# Fitting a minibinder to PncC

An isoleucine on a target loop lies at the heart of this site, with aromatic and aliphatic side chains from the binder's strands gathered around it. It belongs to nicotinamide-nucleotide amidohydrolase PncC from Alphaproteobacteria, and facing it is a 68-residue minibinder.

Here is the target: MKKIKNPTACIIIIGNEILSGRTIDTNKNYLCKELNIKGIDVIEVRVIKDNIKHIIDTVNQTRKKYDYIFTTGGIGPTHDDLTALSIAKAFKVKLVKNKKAIQILKKYYSSMKQPLNESREKMAFMPQGSQILYNPITKAAGFRIKNVFVMAGIPEIMIAMFKNIIKKIKHGTPDISKTILINSSETIIARDLFKIQNEFKEVEIGSYPFYTKTKKGVDIVLRSKNKNQIKQAANKIRNIIKFL

And here is the starting binder: GYMILPIKDPDGRRHTARQISPLGLYSKNARYAVFDMTPNDDPSETRRVLVIFIREKGEWYPDVHPLD

Here is the predicted structure of the unmutated complex.
Amino acid sequence: MKKIKNPTACIIIIGNEILSGRTIDTNKNYLCKELNIKGIDVIEVRVIKDNIKHIIDTVNQTRKKYDYIFTTGGIGPTHDDLTALSIAKAFKVKLVKNKKAIQILKKYYSSMKQPLNESREKMAFMPQGSQILYNPITKAAGFRIKNVFVMAGIPEIMIAMFKNIIKKIKHGTPDISKTILINSSETIIARDLFKIQNEFKEVEIGSYPFYTKTKKGVDIVLRSKNKNQIKQAANKIRNIIKFL
Amino acid sequence: GYMILPIKDPDGRRHTARQISPLGLYSKNARYAVFDMTPNDDPSETRRVLVIFIREKGEWYPDVHPLD
Repeated sequence: MKKIKNPTACIIIIGNEILSGRTIDTNKNYLCKELNIKGIDVIEVRVIKDNIKHIIDTVNQTRKKYDYIFTTGGIGPTHDDLTALSIAKAFKVKLVKNKKAIQILKKYYSSMKQPLNESREKMAFMPQGSQILYNPITKAAGFRIKNVFVMAGIPEIMIAMFKNIIKKIKHGTPDISKTILINSSETIIARDLFKIQNEFKEVEIGSYPFYTKTKKGVDIVLRSKNKNQIKQAANKIRNIIKFL
Repeated sequence: GYMILPIKDPDGRRHTARQISPLGLYSKNARYAVFDMTPNDDPSETRRVLVIFIREKGEWYPDVHPLD
């Protein structure tokens, strides 16, 4: 049987406030965790200015290299939200008022007895040929064009959009993980871990020292798609630990 | 820090708005936070909202979205 490689992803965080250090980005951590759980390998994360040229260059470079591109930020209601325009330019298509997106916004604001003003209408503009990415919170849709998935930057909105997206894309096989705690220093077992790593090439063995006020030790983390290999490697590590 | 921002009563009932998340920076001209809004005539009807504050011509305006 031929091995099927996991899909690959890149995350693009668009925001001057992230690059200035004014805002801690939580979107990257969420996306990395959720994609890896589904066996989609996140290869690269880029944080860029909300600038038309930087967005175009980054999207065009990354969409040719990875199976999925996820962007967050720059699709809000203000004039300094440049992502939709920049993506349209990257794909050399027009920025157009999406018929479905505008109808969703009209219905939403009508139900709240509020007008669909210019700022609200702006959020219905997206690259020609885009598919809507539903936003259950503010109803201002994100969009997909080819392998590029464009989401809002507000964490609550991004999470709500992504929960729908992840159900509709192809997944891979996530790694299985097992952790063995040792009370000894890493240097005592380093040679034995090296030998075990060479014996079990399908298992990635990492060592992560830790210190607390009351204890110190090492977490030995074994990662693989092969559960039996993990079990065998773990047993060898436990046997070594017995004689420390 | 929290701040008191004007939030319109959505159904004509008086509400108390309690900020439950830090104020987030969405963009140069936009902020956001999560609030619990409680009707003054029925404190048991608290509901959670996302408020996006948009700056236009030097003034901040709330855009209120239910979360539940």

The structures are predictions, and every outcome rests on a model's scoring of the interface, unconfirmed by experiment.

Our isoleucine is Ile154, met by the binder's Tyr26, Tyr32, Leu50 and Ile52. Elsewhere, binder Glu56, Asp63 and His65 make polar contacts. Each trial makes substitutions in the best binder so far, which we call the parent sequence.

## Trial 1: Positions 34, 50 and 64

We begin with isoleucine in place of Val34, lysine in place of Leu50 and isoleucine in place of Val64. By the model, binding becomes far less likely. Both valines only graze the target, whereas Leu50 rests against target Ile154 and Ile157. The variant has no reliable placement. Charge on that hydrophobic patch is a suspect, though this trial cannot separate the substitutions.

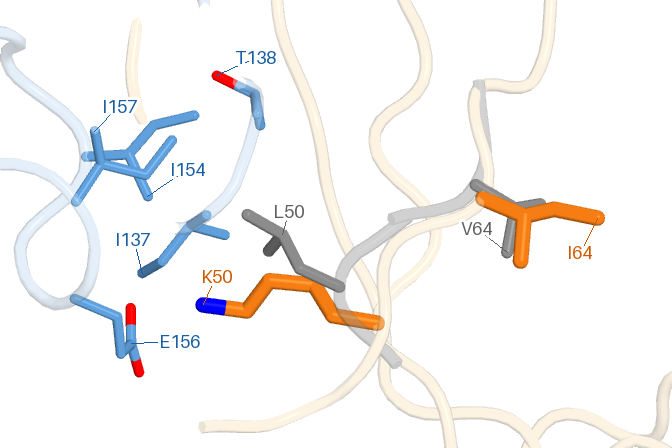
Lysine in place of Leu50 and isoleucine in place of Val64, with old side chains gray, new ones orange, and target residues including Ile154 and Ile157 blue. Each close-up shows one of several predicted models, with close polar atoms joined by dashes; the text counts only contacts that most of the models share.

## Trial 2: Positions 27, 29 and 32

Next come tyrosine in place of Ser27, histidine in place of Asn29 and isoleucine in place of Tyr32. The result is far inferior by the score. Originally, Ser27 brushes target Thr78 and Asp80, Asn29 leans on Thr78, and Tyr32 covers target Ile154 and Pro155. The model settles on no dependable complex, so crowding and lost aromatic packing remain guesses.

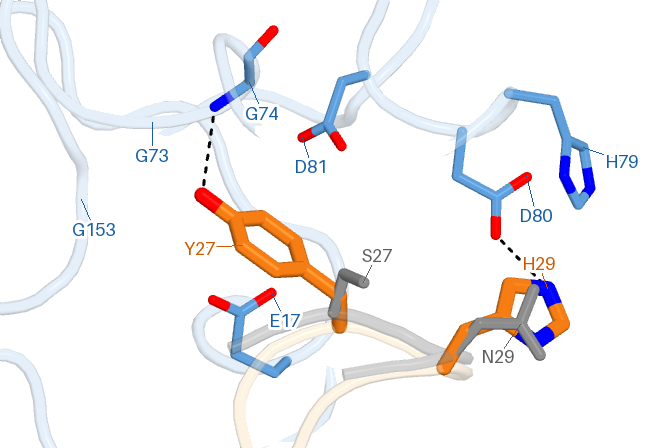
Tyrosine in place of Ser27 and histidine in place of Asn29, near target His79, Asp80 and Asp81.

## Trial 3: Positions 28, 34 and 50

With asparagine in place of Lys28, aspartate in place of Val34 and tryptophan in place of Leu50, the design is less likely to bind, by the model. Its placement is uncertain. Aspartate might repel target Glu156, which Val34 skims, and tryptophan might overfill leucine's space.

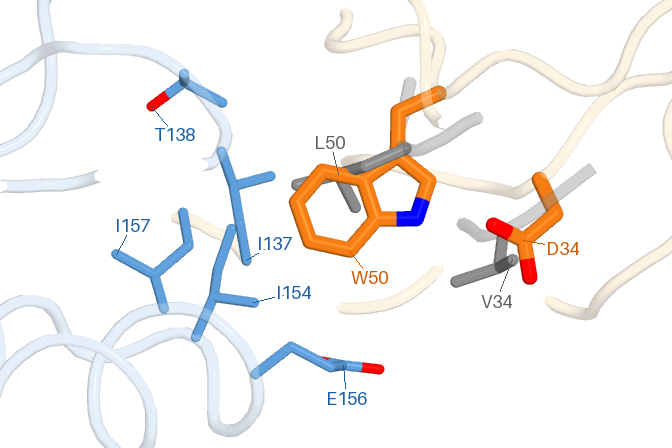
Tryptophan in place of Leu50 and aspartate in place of Val34, with target Ile154, Glu156 and Ile157.

## Trial 4: Position 50

Now take lysine in place of Leu50 alone. By the score it is far inferior, and no convincing complex emerges. This substitution would suffice to explain trial 1. Presumably target Ile154 and Ile157 offer nothing to compensate a charged group for the water it must shed.

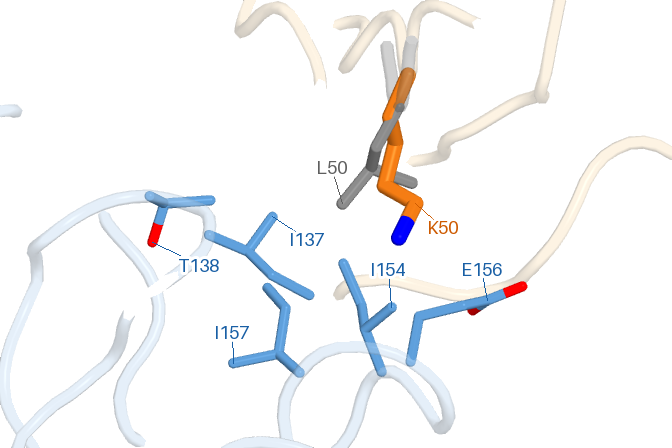
Lysine in place of Leu50, overlaid on the earlier design's pose beside target Ile154 and Ile157.

## Trial 5: Positions 26, 52, 65 and 67

Here we have serine in place of Tyr26, tryptophan in place of Ile52, glutamine in place of His65 and methionine in place of Leu67. The model finds binding much less likely. The original residues span target Gly76, Ile154, Tyr108, Thr138 and Ile137. With so much altered and no trustworthy arrangement to inspect, we cannot assign blame.

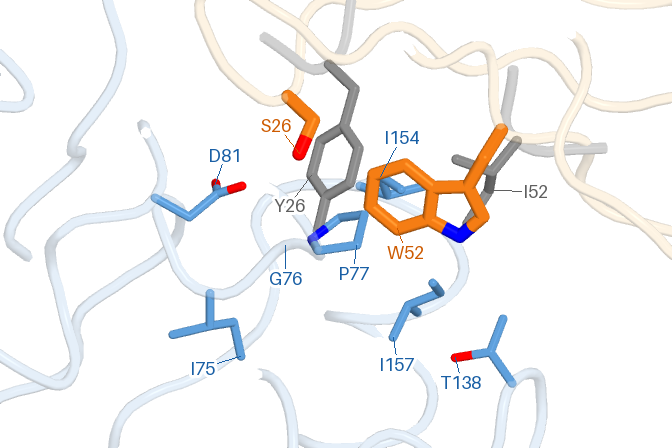
Serine in place of Tyr26 and tryptophan in place of Ile52, with target Gly76, Pro77 and Ile154.

## Trial 6: Position 67

Phenylalanine in place of Leu67 leaves the score essentially unchanged. Either hydrophobic side chain reaches from this loop to target Ile137. Binder Leu50 also gains contact with Ile137, and binder Asp68 forms a salt bridge with target Lys139, without evident benefit. The starting design remains the parent sequence.

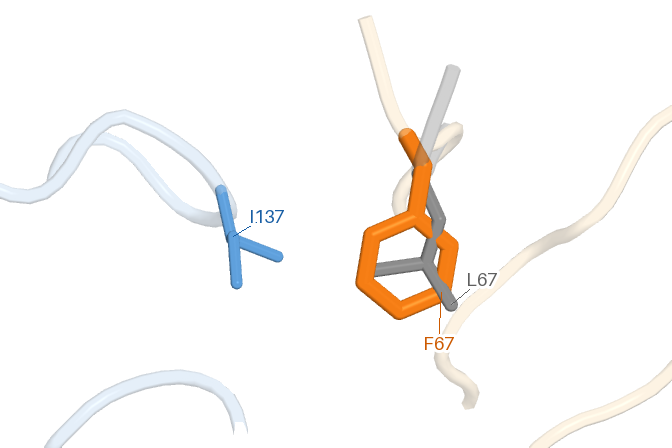
Phenylalanine in place of Leu67, beside target Ile137.

## Trial 7: Position 26

Alanine in place of Tyr26 makes binding more likely, by the model. On the third strand, tyrosine touches target Gly76 and Ile154, while alanine keeps only Ile154. We might infer that the rigid aromatic ring fits awkwardly between these target loops. Ala26 joins the parent sequence.

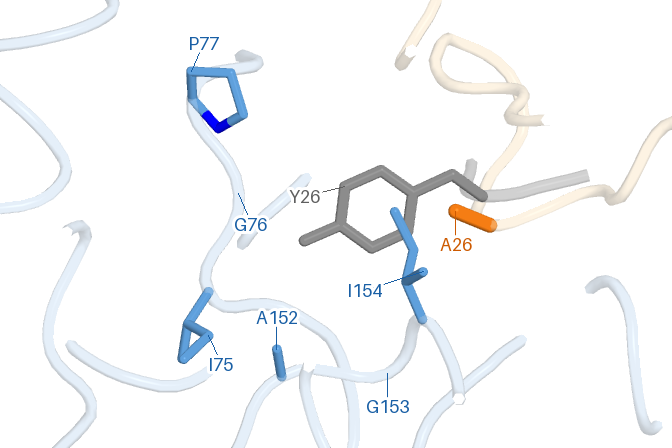
Alanine in place of Tyr26, with target Gly76, Gly153 and Ile154.

## Trial 8: Position 50

On this new background, lysine in place of Leu50 is again far inferior by the score. Where leucine nestles against target Ile154 and Ile157, lysine yields no reliable complex. Ala26 apparently does not relax the preference for a nonpolar residue here.

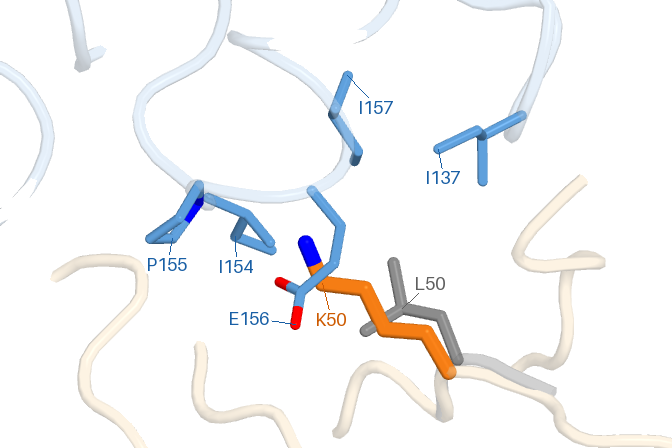
Lysine in place of Leu50, superimposed on the earlier design's pose near target Ile154, Glu156 and Ile157.

## Trial 9: Positions 32, 50 and 64

Consider methionine in place of Tyr32, methionine in place of Leu50 and phenylalanine in place of Val64. The combination is inferior by the score. Met32 keeps target Ile154 but loses Pro155. Met50 keeps target Ile157 but trades Ile154 for Ile137 and Glu156, while position 64 stays marginal. Looser packing around Ile154 and Pro155 may be the cost, though no substitution is isolated.

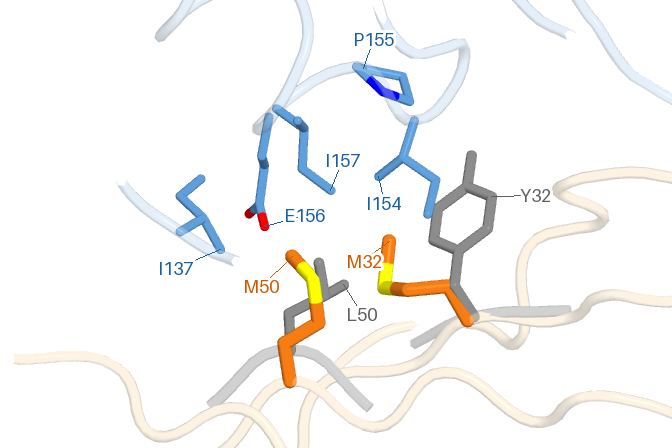
Methionine in place of both Leu50 and Tyr32, with target Ile154, Pro155 and Ile157.

## Trial 10: Position 4

Threonine in place of Ile4 proves superior by the score. Neither residue, on the first strand, contacts the target consistently. Elsewhere, however, target Lys113 gains packing from binder Pro10 and a salt bridge from binder Asp11. The effect seems indirect, perhaps a shift in that binder loop. We carry Thr4 forward.

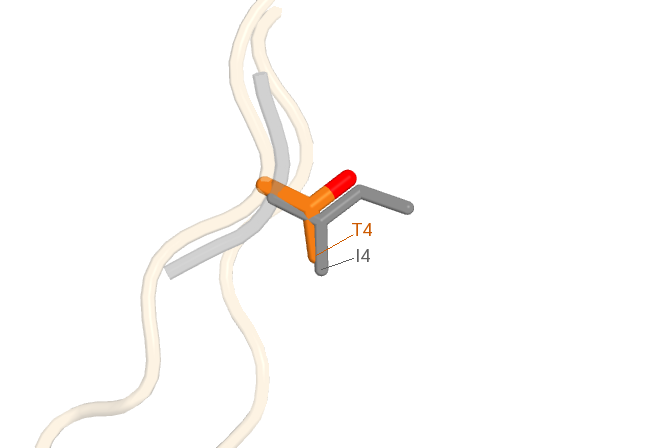
Threonine in place of Ile4, with no target residue near enough to draw.

## Trial 11: Positions 10, 26 and 65

With glutamate in place of Pro10, histidine in place of Ala26 and serine in place of His65, binding is far less likely, by the model. Yet Glu10 adds target Met112 and a backbone hydrogen bond to Lys113, and His26 adds target Gly153. Ser65 keeps the hydrogen bond to target Tyr108 but no longer packs against it. That loss, or a ring returning to position 26, could matter, but the contacts do not clearly explain so large a fall.

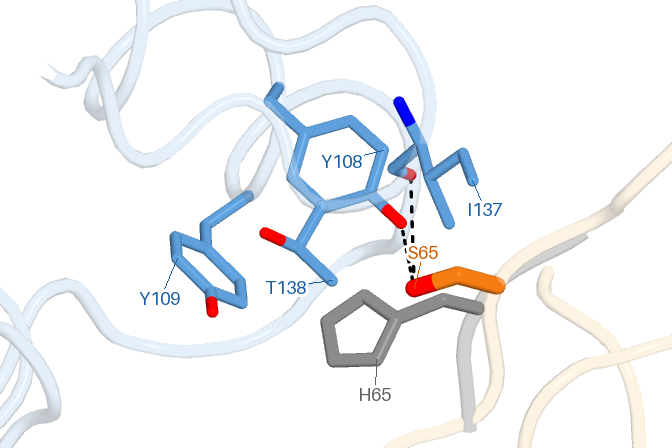
Serine in place of His65, with target Tyr108, Ile137 and Thr138.

## Trial 12: Position 21

Glutamate in place of Ser21 is about as likely to bind, by the model. The loop serine has no lasting target contact, while glutamate approaches the similarly charged target Glu156. Water may screen the repulsion. The parent sequence stands.

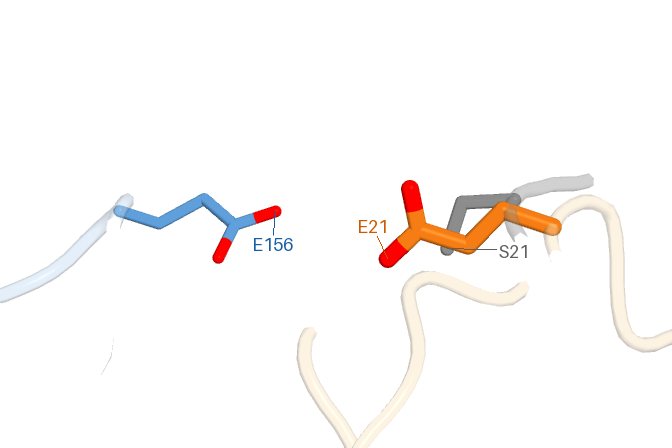
Glutamate in place of Ser21, near target Glu156.

## Trial 13: Position 26

Glutamate in place of Ala26 comes out roughly level by the score. Packing moves from target Ile154 to Gly153, the carboxylate nears target Asp81, and binder Lys28 gains contact with target Asp80. Gains and losses may cancel, so smallness does not seem essential here. We keep alanine.

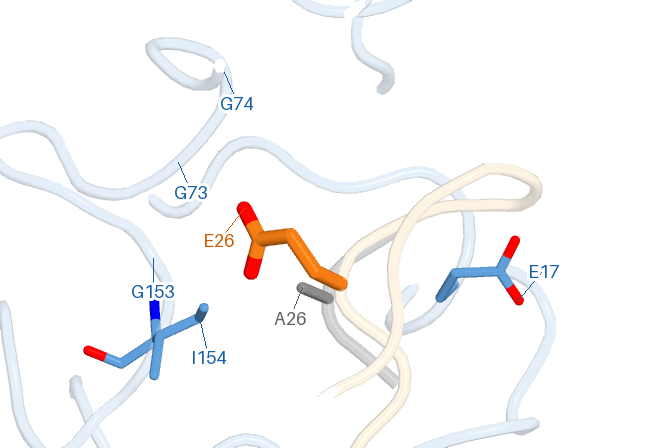
Glutamate in place of Ala26, with target Glu17, Gly153 and Ile154.

## Trial 14: Positions 21, 24 and 31

Glutamate in place of Ser21 returns, alongside arginine in place of Gly24 and tyrosine in place of Arg31. Together they are superior by the score. Glu21 again lies near target Glu156, and positions 24 and 31 lack steady target contacts before and after. However, binder Pro10 gains target Met112, and binder Leu25 makes a backbone hydrogen bond to target Thr23. Since Glu21 alone changes little, its companions probably contribute, perhaps by adjusting their strands. All three enter the parent sequence.

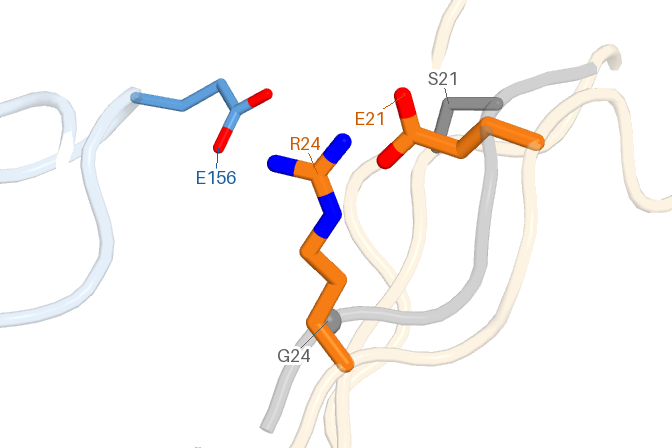
Glutamate in place of Ser21 and arginine in place of Gly24, with target Glu156.

## Trial 15: Positions 25, 59, 61 and 66

Now we have proline in place of Leu25, lysine in place of Glu59, arginine in place of Tyr61 and valine in place of Pro66. The model rates binding more likely, and all four are kept. Pro25 retains target Glu17 but gives up Arg22 and the Thr23 hydrogen bond. On the sixth strand, Lys59 finds no steady partner, Arg61 approaches the positive target Arg120, and Val66 merely brushes target Ile137. These contacts leave the gain unexplained.

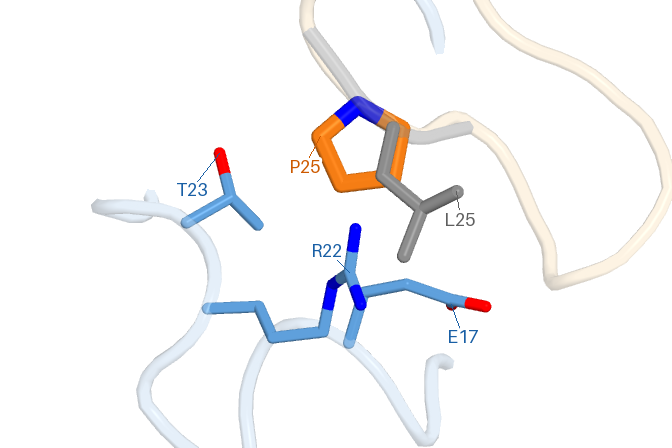
Proline in place of Leu25, with target Glu17, Arg22 and Thr23.

## What the predictions favor

Trial 15 gives the best design overall, far superior to the start by the score. It carries Thr4, Glu21, Arg24, Pro25, Ala26, Tyr31, Lys59, Arg61 and Val66, and its interface is predicted with confidence.

Here is its sequence: GYMTLPIKDPDGRRHTARQIEPLRPASKNAYYAVFDMTPNDDPSETRRVLVIFIREKGKWRPDVHVLD

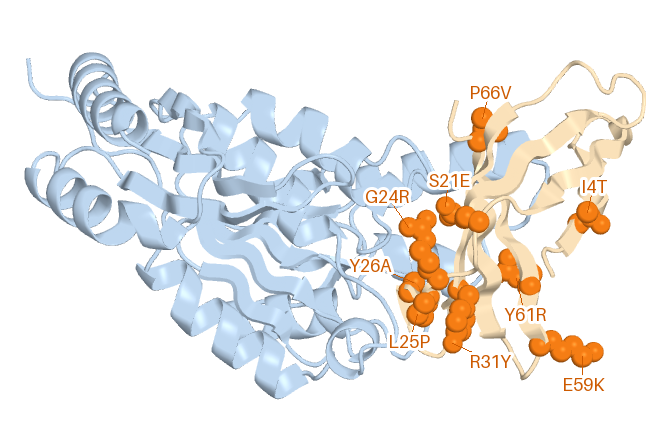
The whole final complex, with the target pale blue, the binder pale orange and side chains that differ from the start as orange spheres.

The predictions favor a hydrophobic centre, with binder Tyr32, Leu50 and Ile52 around target Ile154. The evidence is clearest for leucine at position 50, while the tyrosine and isoleucine are tested only in combinations. At position 26, alanine is preferred to tyrosine, and glutamate is tolerated.

Around that centre, the best design keeps polar partners: binder His65 for target Tyr108, Asp63 for Arg120, Glu56 for Ser119 and Asn29 for Asp80, though none is tested alone. Binder position 67 accepts leucine or phenylalanine against target Ile137. Positions outside the interface deserve attention too, as Thr4 shows.

Above all, the predictions argue against lysine at position 50, and more tentatively against an aromatic ring at 26 or losing the one at 32. They favor preserving the nonpolar fit around target Ile154 over simply adding contacts.